# Side-chain edits in a minibinder against a Clostridiaceae cupin

Target, a cupin from Clostridiaceae bacterium: MPTPSHLIDVTANHEPGYHPLMHYENWRVAVFNQDPARNLDTLSYLEYHGLTDEVFVLLQGRCALIVAEGSDKPGEIHVTEMEPNTCYNIRKGVWHALILQDQGIVLIVENQDTSRDNSGYYTLTEQDKAAIRAKVEAVLA

Starting minibinder, 63 residues: SERPLNEQELLIAVDIKSAVEGLSDEETEELRDMANDPDKQDELNEIIDDLMEKHGFKLFGTI

Predicted complex (target, then binder):
């Protein structure tokens, strides 16, 4: 018998991309499931959020985490492969992107007021994309 | 998304569409011209919505 719905709220989403799952008070939990728009062949931008930090946890597959400091545009690109089941707190204002492999799934915890209106986007140049590709391939090798 | 994509977001989305669907330079530039034209941005938003539905993903979730 399933647990009564008035006791717990059970939500999943297995569709590609970013999906909010549940929220309460100030926080939101979402998942990012590997999708065609955010791999090395299609990566076109980095993003930051201006109001708060956010947390990523790799639940399945593999993920390269791309980060850069900078104000109007990213500075030096840093790439690391995420360890599974480990919390990565992305600081407010830090440029970032995720590249997933092997049916990757990343859990995301962030403030509910995080939106496109308080976020920034930077269109990657071809030089940026080449540097990112080299670094991502090195960590996922 | 609740609100339509703005010009910057549309330009990014056009680049993604070009990469995902293998668009020609001419096709890509036509879509970029639509993003730069305020009168055509609603039409371009519909094209990007169709892209997301066709390929089963969403752009500009707040990752």
């Amino acid at each position: 018998m399933p647990t009564p719905s008035h006791l717990i709220d059970v939500t999943a989403n297995h569709e590609p991309g970013y999906h909010p799952l549940m929220h309460y008070e100030n926080w939101r939990v979402a998942v990012f499931n590997q999708d065609p728009a955010r791999n090395l062949d299609t990566l076109s931008y980095l993003e930051y959020h201006g109001l708060t930090d956010e947390v990523f946890v790799l639940l399945q597959g593999r993920c390269a985490l791309i980060v850069a400091e900078g104000s109007d545009k990213p500075g030096e690109i840093h790439v690391t492969e995420m360890e599974p089941n480990t919390c990565y707190n992305i600081r407010k204002g830090v440029w970032h992107a995720l590249i997933l492999q092997d049916q990757g799934i990343v859990l995301i915890v962030e403030n509910q007021d995080t939106s496109r209106d308080n976020s920034g986007y930077y269109t990657l140049t071809e030089q940026d994309k080449a540097a990112i590709r080299a670094k991502v391939e090195a960590v996922l090798a | 998304s609740e609100r339509p994509l703005n010009e910057q977001e549309l330009l990014i989305a056009v680049d993604i569409k070009s990469a995902v669907e293998g668009l020609s330079d001419e096709e890509t530039e036509e879509l970029r011209d639509m993003a730069n034209d305020p009168d055509k941005q609603d039409e371009l938003n519909e094209i990007i919505d169709d892209l997301m539905e066709k390929h089963g993903f969403k752009l500009f979730g707040t990752i």

The site spans several strands and loops of the target. The binder's N-terminal loop meets target Arg116 and Asp117, and its first helix runs past target Tyr121, Tyr45 and Thr42. Its C-terminal loop crosses target Asp35 to Ala37 and ends among largely hydrophobic strand residues, including target Tyr18 and Phe32.

All structures and outcomes here are computed predictions, unverified by experiment. Each round edits the reference, meaning the best design so far. Target residues are labelled as such; all others belong to the binder.

## Round 1: glutamate in place of Leu5

If glutamate replaces Leu5, the binder is predicted to bind worse. This loop position goes from grazing target Arg116 to forming a salt bridge with it, but the new carboxylate lies near target Asp117. Arg3 also loses its salt bridge to that aspartate, so the added charge may disrupt more than it contributes. The starting design remains the reference.

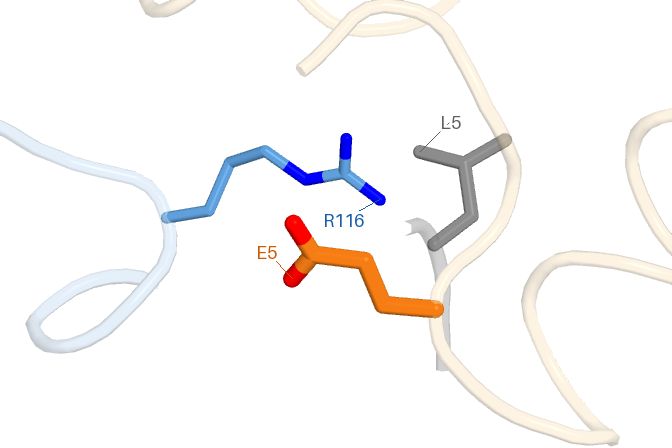
Glutamate (orange) in place of Leu5 (gray), beside target Arg116 (blue). These views use one predicted model apiece and draw its polar contacts as dashes; some don't hold up in repeat predictions, and the text doesn't count them.

## Round 2: methionine in place of Gln8, isoleucine in place of Phe60

Once both edits are made, predicted binding is about as before. Position 8 gives up its hydrogen bond to the backbone of target Tyr121, and position 60 its packing against target Tyr45. New backbone hydrogen bonds, from Leu59 to target Arg38 and Tyr45 and from Gly61 to target Tyr121, may compensate. Neither edit is kept.

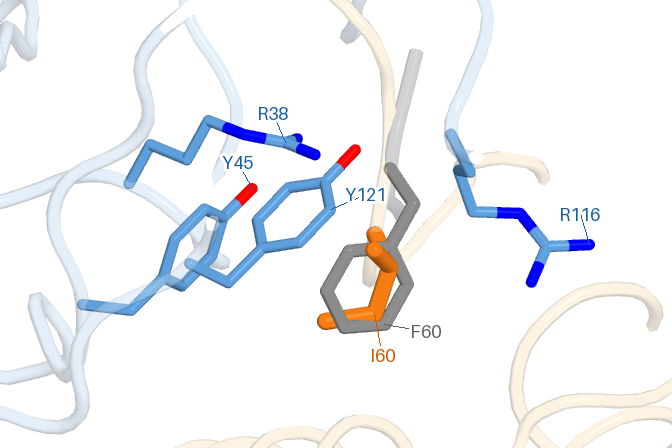
Isoleucine in place of Phe60, with target Arg38, Tyr45, Arg116 and Tyr121.

## Round 3: proline in place of Thr62

With proline at position 62, the binder is predicted to rank above the reference. Threonine's hydrogen bonds to target Tyr18 and Arg28 disappear, while proline rests against target Tyr18 and Thr114, and Gln8 gains packing against target Tyr121. Proline restricts the backbone and may hold the C-terminal loop in a suitable shape. The edit is carried forward.

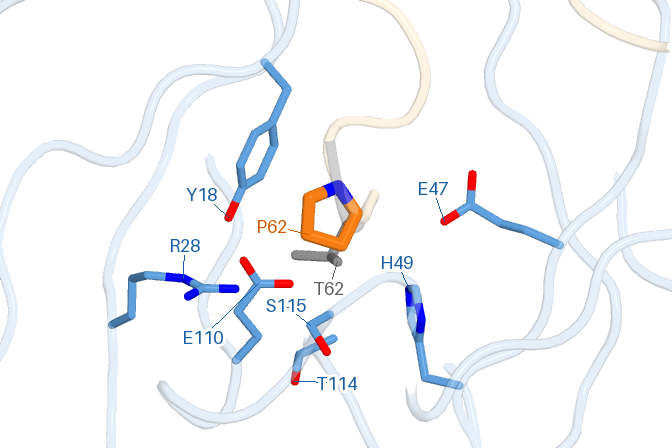
Proline in place of Thr62, with target residues including Tyr18, Arg28, Thr114 and Ser115.

## Round 4: tryptophan in place of Leu5, valine in place of Lys17

For this pair, the computed verdict is an improved binder. Tryptophan lies against target Arg116, which leucine only brushes, and aromatic rings generally pair well with arginine. Position 17 has no lasting target contact before or after, yet its helix gains packing against target Tyr121, Ser44 and Pro36. Either edit could be responsible, and both join the reference.

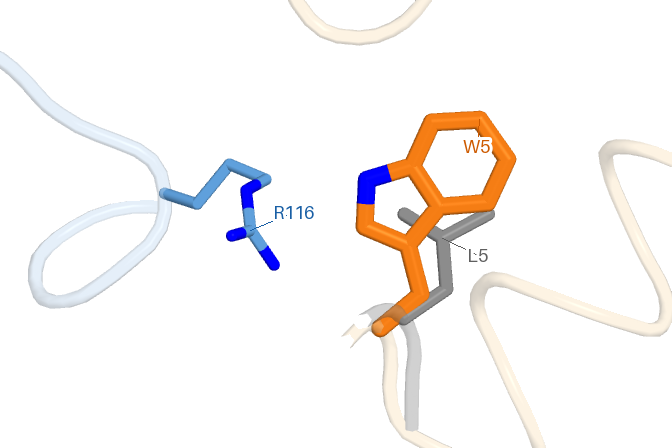
Tryptophan in place of Leu5, beside target Arg116.

## Round 5: glutamine in place of Gly61

If glutamine replaces Gly61, the binder is expected to bind better. Glycine hardly reaches target Tyr18, whereas glutamine lays a side chain against it and may also make the loop less flexible. Elsewhere, Ser1 gains a hydrogen bond to target Asp117 and Ile12 reaches target Thr123, although Ile63 loses its packing against target Leu98. The edit is kept.

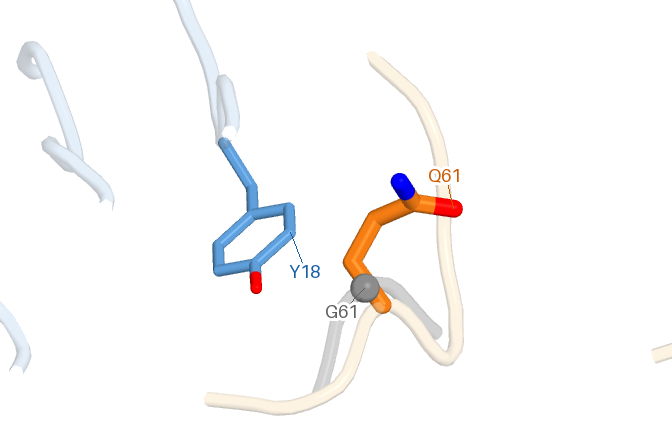
Glutamine in place of Gly61, beside target Tyr18.

## Round 6: leucine in place of Phe57

Once leucine occupies position 57, modelled binding is far looser. Phenylalanine covers target Asp35, Pro36 and Ala37, while leucine only grazes the alanine. Several contacts along the first helix also go. The broad ring appears to fit this target loop in a way the smaller hydrophobic side chain cannot, and Phe57 stays.

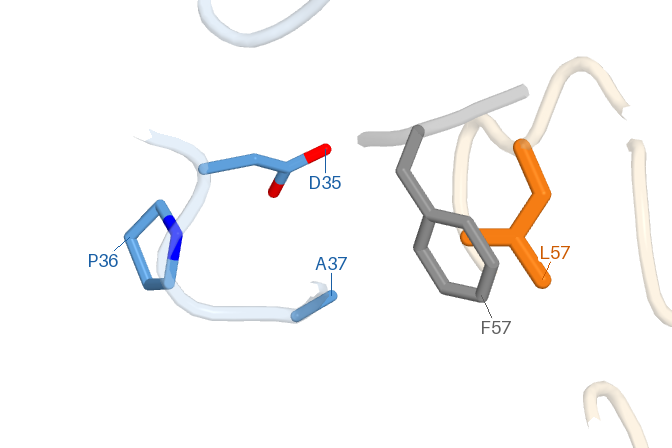
Leucine in place of Phe57, with target Asp35, Pro36 and Ala37.

## Round 7: isoleucine in place of Gln8

With isoleucine at position 8, the binder is predicted to fall far below the reference. Glutamine both lies against target Tyr121 and hydrogen-bonds to its backbone; isoleucine only skims target Tyr121 and Thr123. Its short, branched side chain probably lacks the reach as well as the polar group for that role. The edit is dropped.

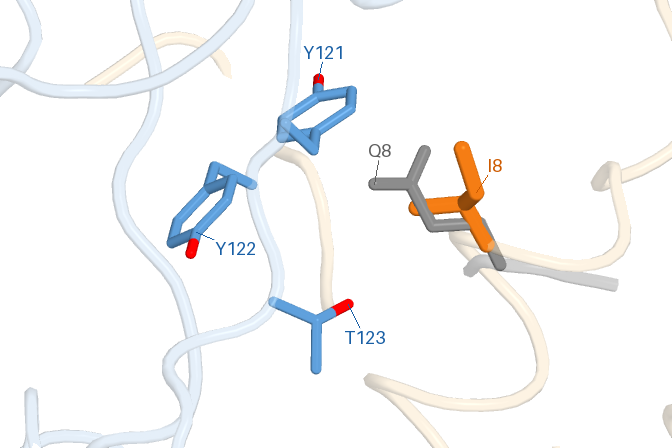
Isoleucine in place of Gln8, with target Tyr121, Tyr122 and Thr123.

## Round 8: threonine in place of Gln8

The computed verdict on threonine here is an impaired binder. Both interactions with target Tyr121 vanish, leaving marginal contact with target Thr123, and Ser1 loses its hydrogen bond to target Asp117. Polarity alone seems insufficient on so short a side chain. The reference is unchanged.

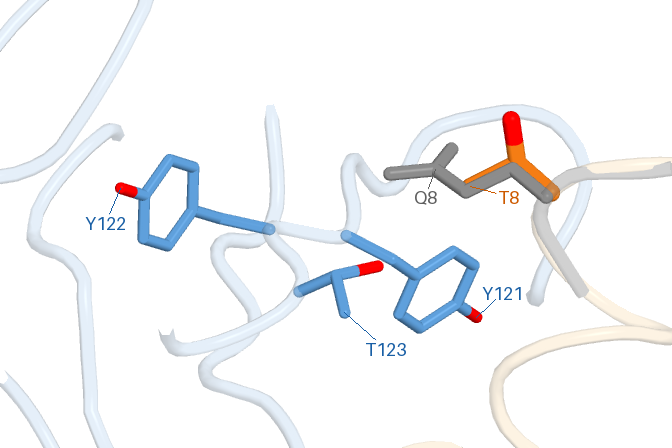
Threonine in place of Gln8, with target Tyr121, Tyr122 and Thr123.

## Round 9: leucine in place of Gln8

If leucine replaces Gln8, the binder is predicted to bind worse. Packing against target Tyr121 survives, but the hydrogen bond does not, suggesting that a bond to this strand matters. Methionine is tolerated in round 2, but alongside another edit and new backbone bonds, including one to target Tyr121. Gln8 stays.

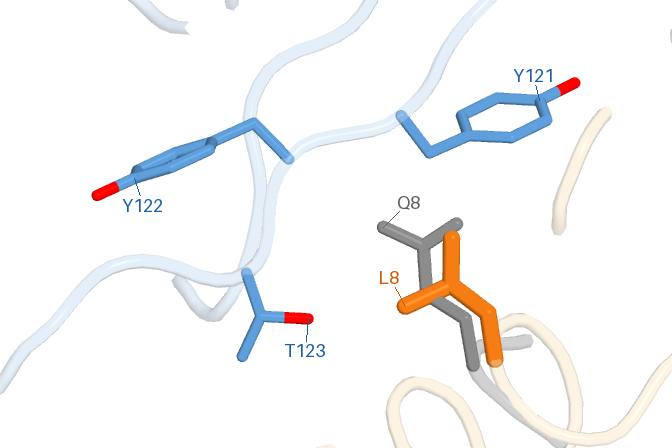
Leucine in place of Gln8, with target Tyr121, Tyr122 and Thr123.

## Round 10: serine in place of Ile16

Once serine occupies position 16, the binder is expected to bind much as before. This helix position stops packing against target Ser44 and Tyr45, and other losses include a hydrogen bond from Asp15 to target Ser44. In possible compensation, Val20 reaches target Ala37 and the Phe60 backbone bonds to target Tyr45. The edit is not kept.

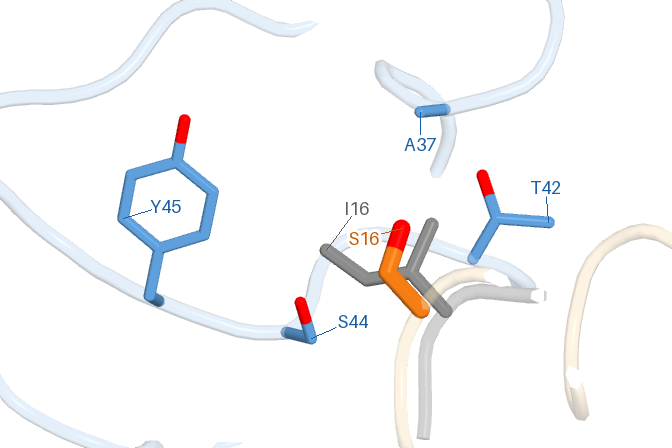
Serine in place of Ile16, with target Ala37, Thr42, Ser44 and Tyr45.

## Round 11: alanine in place of His55

With alanine at position 55, the binder is predicted to rank below the reference. Either side chain at this third-helix position makes only glancing contact with target Pro36, so the contacts do not explain the decline. His55 is retained.

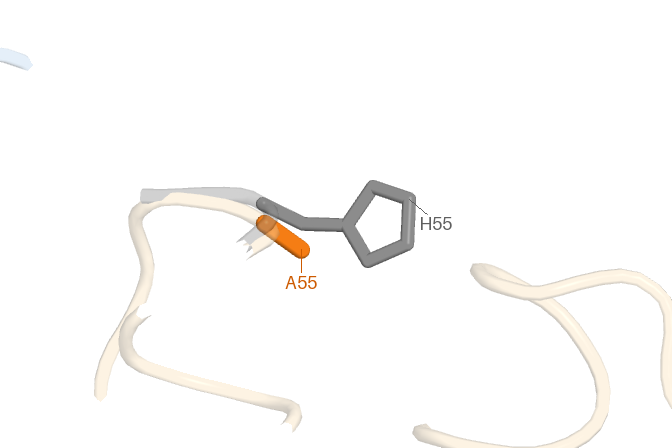
Alanine in place of His55, with no target residue near enough to draw.

## Round 12: glycine in place of Ser1, isoleucine in place of Val20

For these two edits, the modelled verdict is a poorer binder. Glycine loses serine's packing against target Arg116 and its hydrogen bond to target Asp117. Position 20 shifts from target Pro36 and Thr42 to target Ala37, and Phe57 loses contact with target Asp35. The cost cannot be assigned to one edit, and both are dropped.

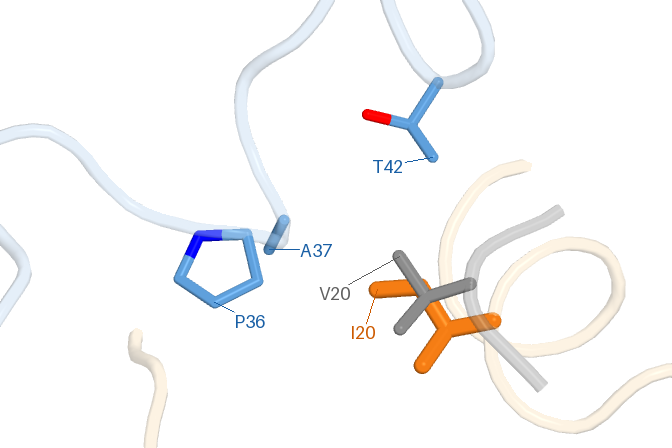
Isoleucine in place of Val20, with target Pro36, Ala37 and Thr42.

## Round 13: glutamine in place of Asp15

If glutamine replaces Asp15 in the first helix, predicted binding worsens. Glutamine still rests against target Ser44 but no longer hydrogen-bonds to it. That bond also disappears in round 10 without a net penalty, so aspartate's charge or size may matter too. Asp15 stays.

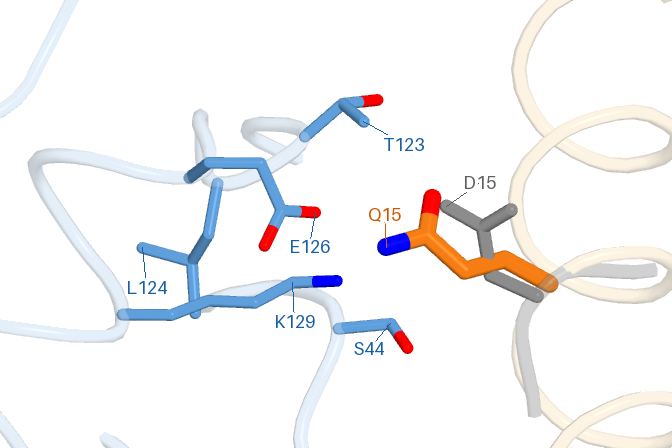
Glutamine in place of Asp15, with target residues including Ser44, Thr123 and Lys129.

## Round 14: valine in place of Ile63

Once valine ends the chain, modelled binding is about the same. It keeps the packing against target Tyr18 and Phe32 and the backbone hydrogen bonds to target His49 and His96. Contacts with target Phe56, Ile108 and Glu47 are lost, which suggests that they contribute less. The reference keeps Ile63.

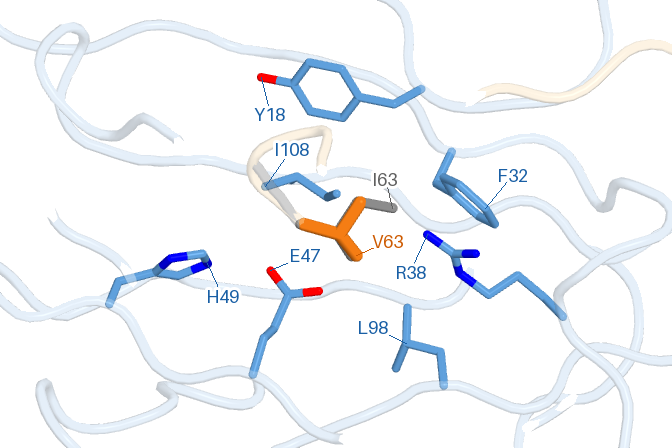
Valine in place of Ile63, with target residues including Tyr18, Phe32, His49 and Ile108.

## Round 15: serine in place of Ala19

With serine at position 19, the binder is expected to rank alongside the reference. This helix position stays against target Thr42 and adds a hydrogen bond to the backbone of target Asp41, while Asp15 loses its bond to target Ser44. The changes may offset each other, and the edit is not adopted.

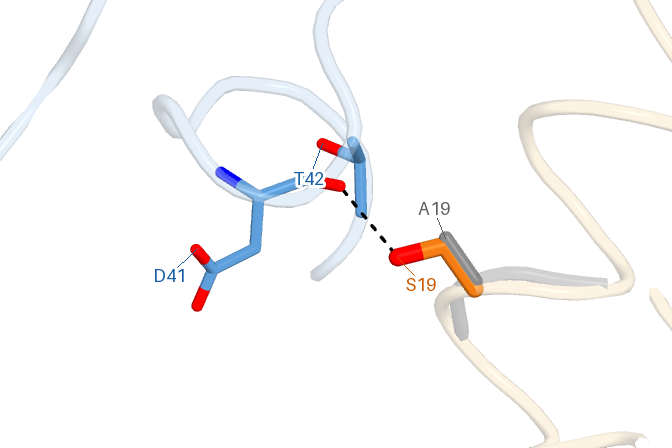
Serine in place of Ala19, with target Asp41 and Thr42.

## Round 16: histidine in place of Arg3, glutamate in place of Asp15

The computed verdict on this pair is a greatly impaired binder. Histidine hydrogen-bonds to target Arg116 and Asp117 but lacks arginine's packing against the former and salt bridge to the latter. Glutamate preserves the charge at position 15 yet scarcely contacts target Ser44. Either loss could dominate, and neither edit is kept.

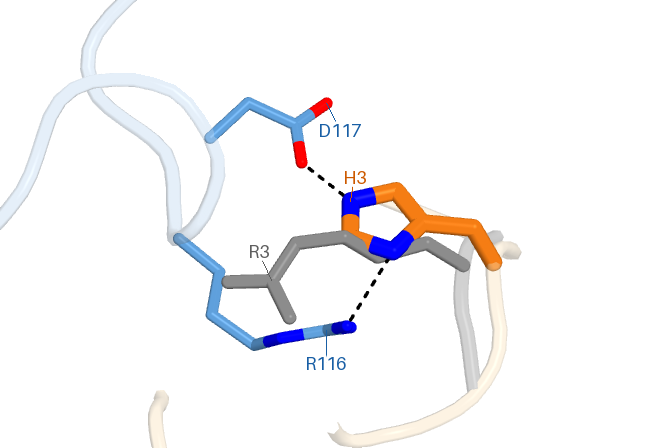
Histidine in place of Arg3, with target Arg116 and Asp117.

## Round 17: methionine in place of Phe60

If methionine replaces Phe60, the binder is predicted to bind far worse. Phenylalanine sits against target Tyr45, Arg116 and Tyr121; the variant cannot be placed reliably on the target, so its contacts are unknown. Methionine may be too flexible here, although isoleucine's tolerance in the round 2 pair suggests that a ring is not always required. Phe60 stays.

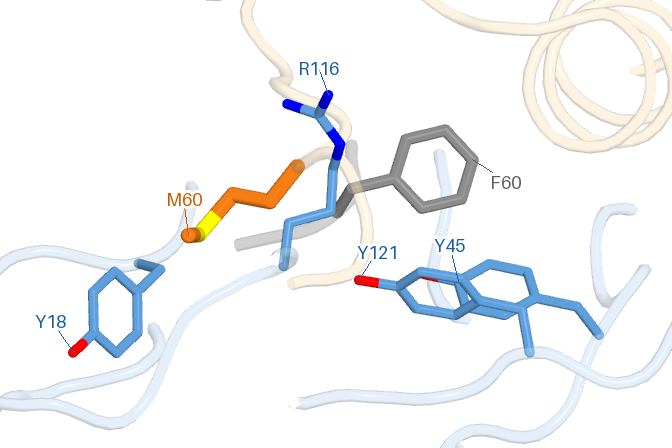
Methionine in place of Phe60, overlaid on the reference pose, with target Tyr18, Tyr45, Arg116 and Tyr121.

## Round 18: histidine in place of Ile12

Once histidine occupies position 12, predicted binding is far weaker. Isoleucine seats the first helix against target Tyr45 and Thr123, and a polar ring may suit that space poorly. This remains tentative, because no dependable bound arrangement emerges for the variant. The edit is discarded.

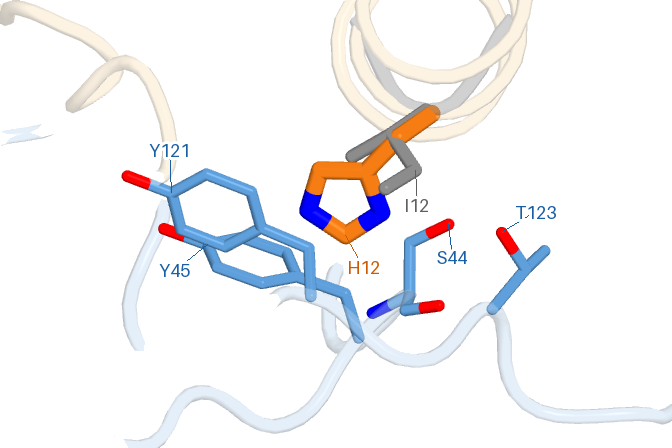
Histidine in place of Ile12, overlaid on the reference pose, with target Ser44, Tyr45, Tyr121 and Thr123.

## Round 19: threonine in place of Asp15

With threonine at position 15, the binder is predicted to rank far below the reference. Like glutamine, it touches target Ser44 without the hydrogen bond or the charge. Ala19 also loses contact with target Thr42, so threonine's branching near the backbone may disturb the helix as well. Asp15 is retained.

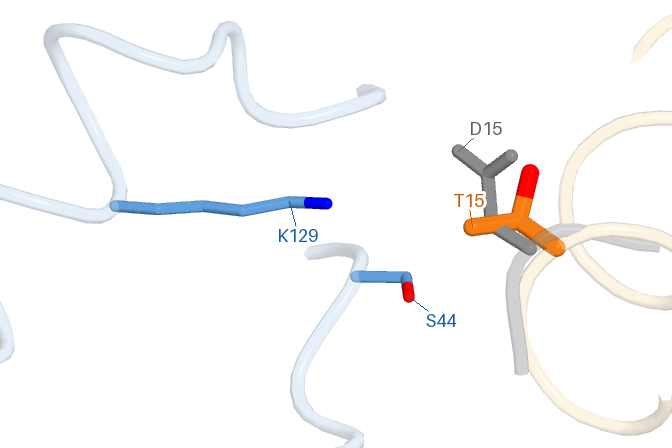
Threonine in place of Asp15, with target Ser44 and Lys129.

## The combined edits

Best design: SERPWNEQELLIAVDIVSAVEGLSDEETEELRDMANDPDKQDELNEIIDDLMEKHGFKLFQPI

This design carries Trp5, Val17, Gln61 and Pro62. It is predicted to rank far above the start, with a confidently modelled interface.

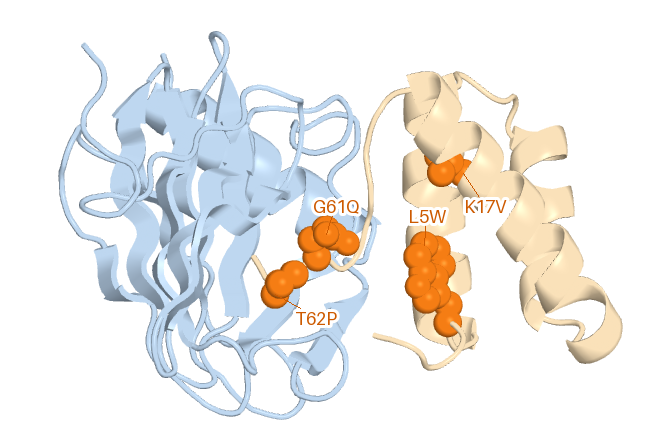
The final complex, with the target pale blue, the binder pale orange and side chains that differ from the start as orange spheres.

## What this target wants from a binder

In the C-terminal loop, the predictions favor phenylalanine at position 57, against target Asp35 to Ala37, and at 60, against target Tyr45, Arg116 and Tyr121. They favor Gln61 and Pro62 against target Tyr18, followed by isoleucine or valine, whose backbone bonds to target His49 and His96.

Along the first helix, they favor glutamine's long polar side chain at position 8 for target Tyr121, hydrophobic isoleucine at 12 for target Tyr45, and short, acidic aspartate at 15 for target Ser44. Positions 16 and 19 each tolerate serine. Around target Arg116 and Asp117, the preferred design has Ser1, Arg3 and Trp5, though the support for each comes from paired edits.

The predictions argue most strongly against leucine at 57, methionine at 60, histidine at 12, isoleucine at 8 and threonine at 15. They also disfavor threonine or leucine at 8, glutamine at 15, alanine at 55, and glutamate at 5, where its charge approaches target Asp117.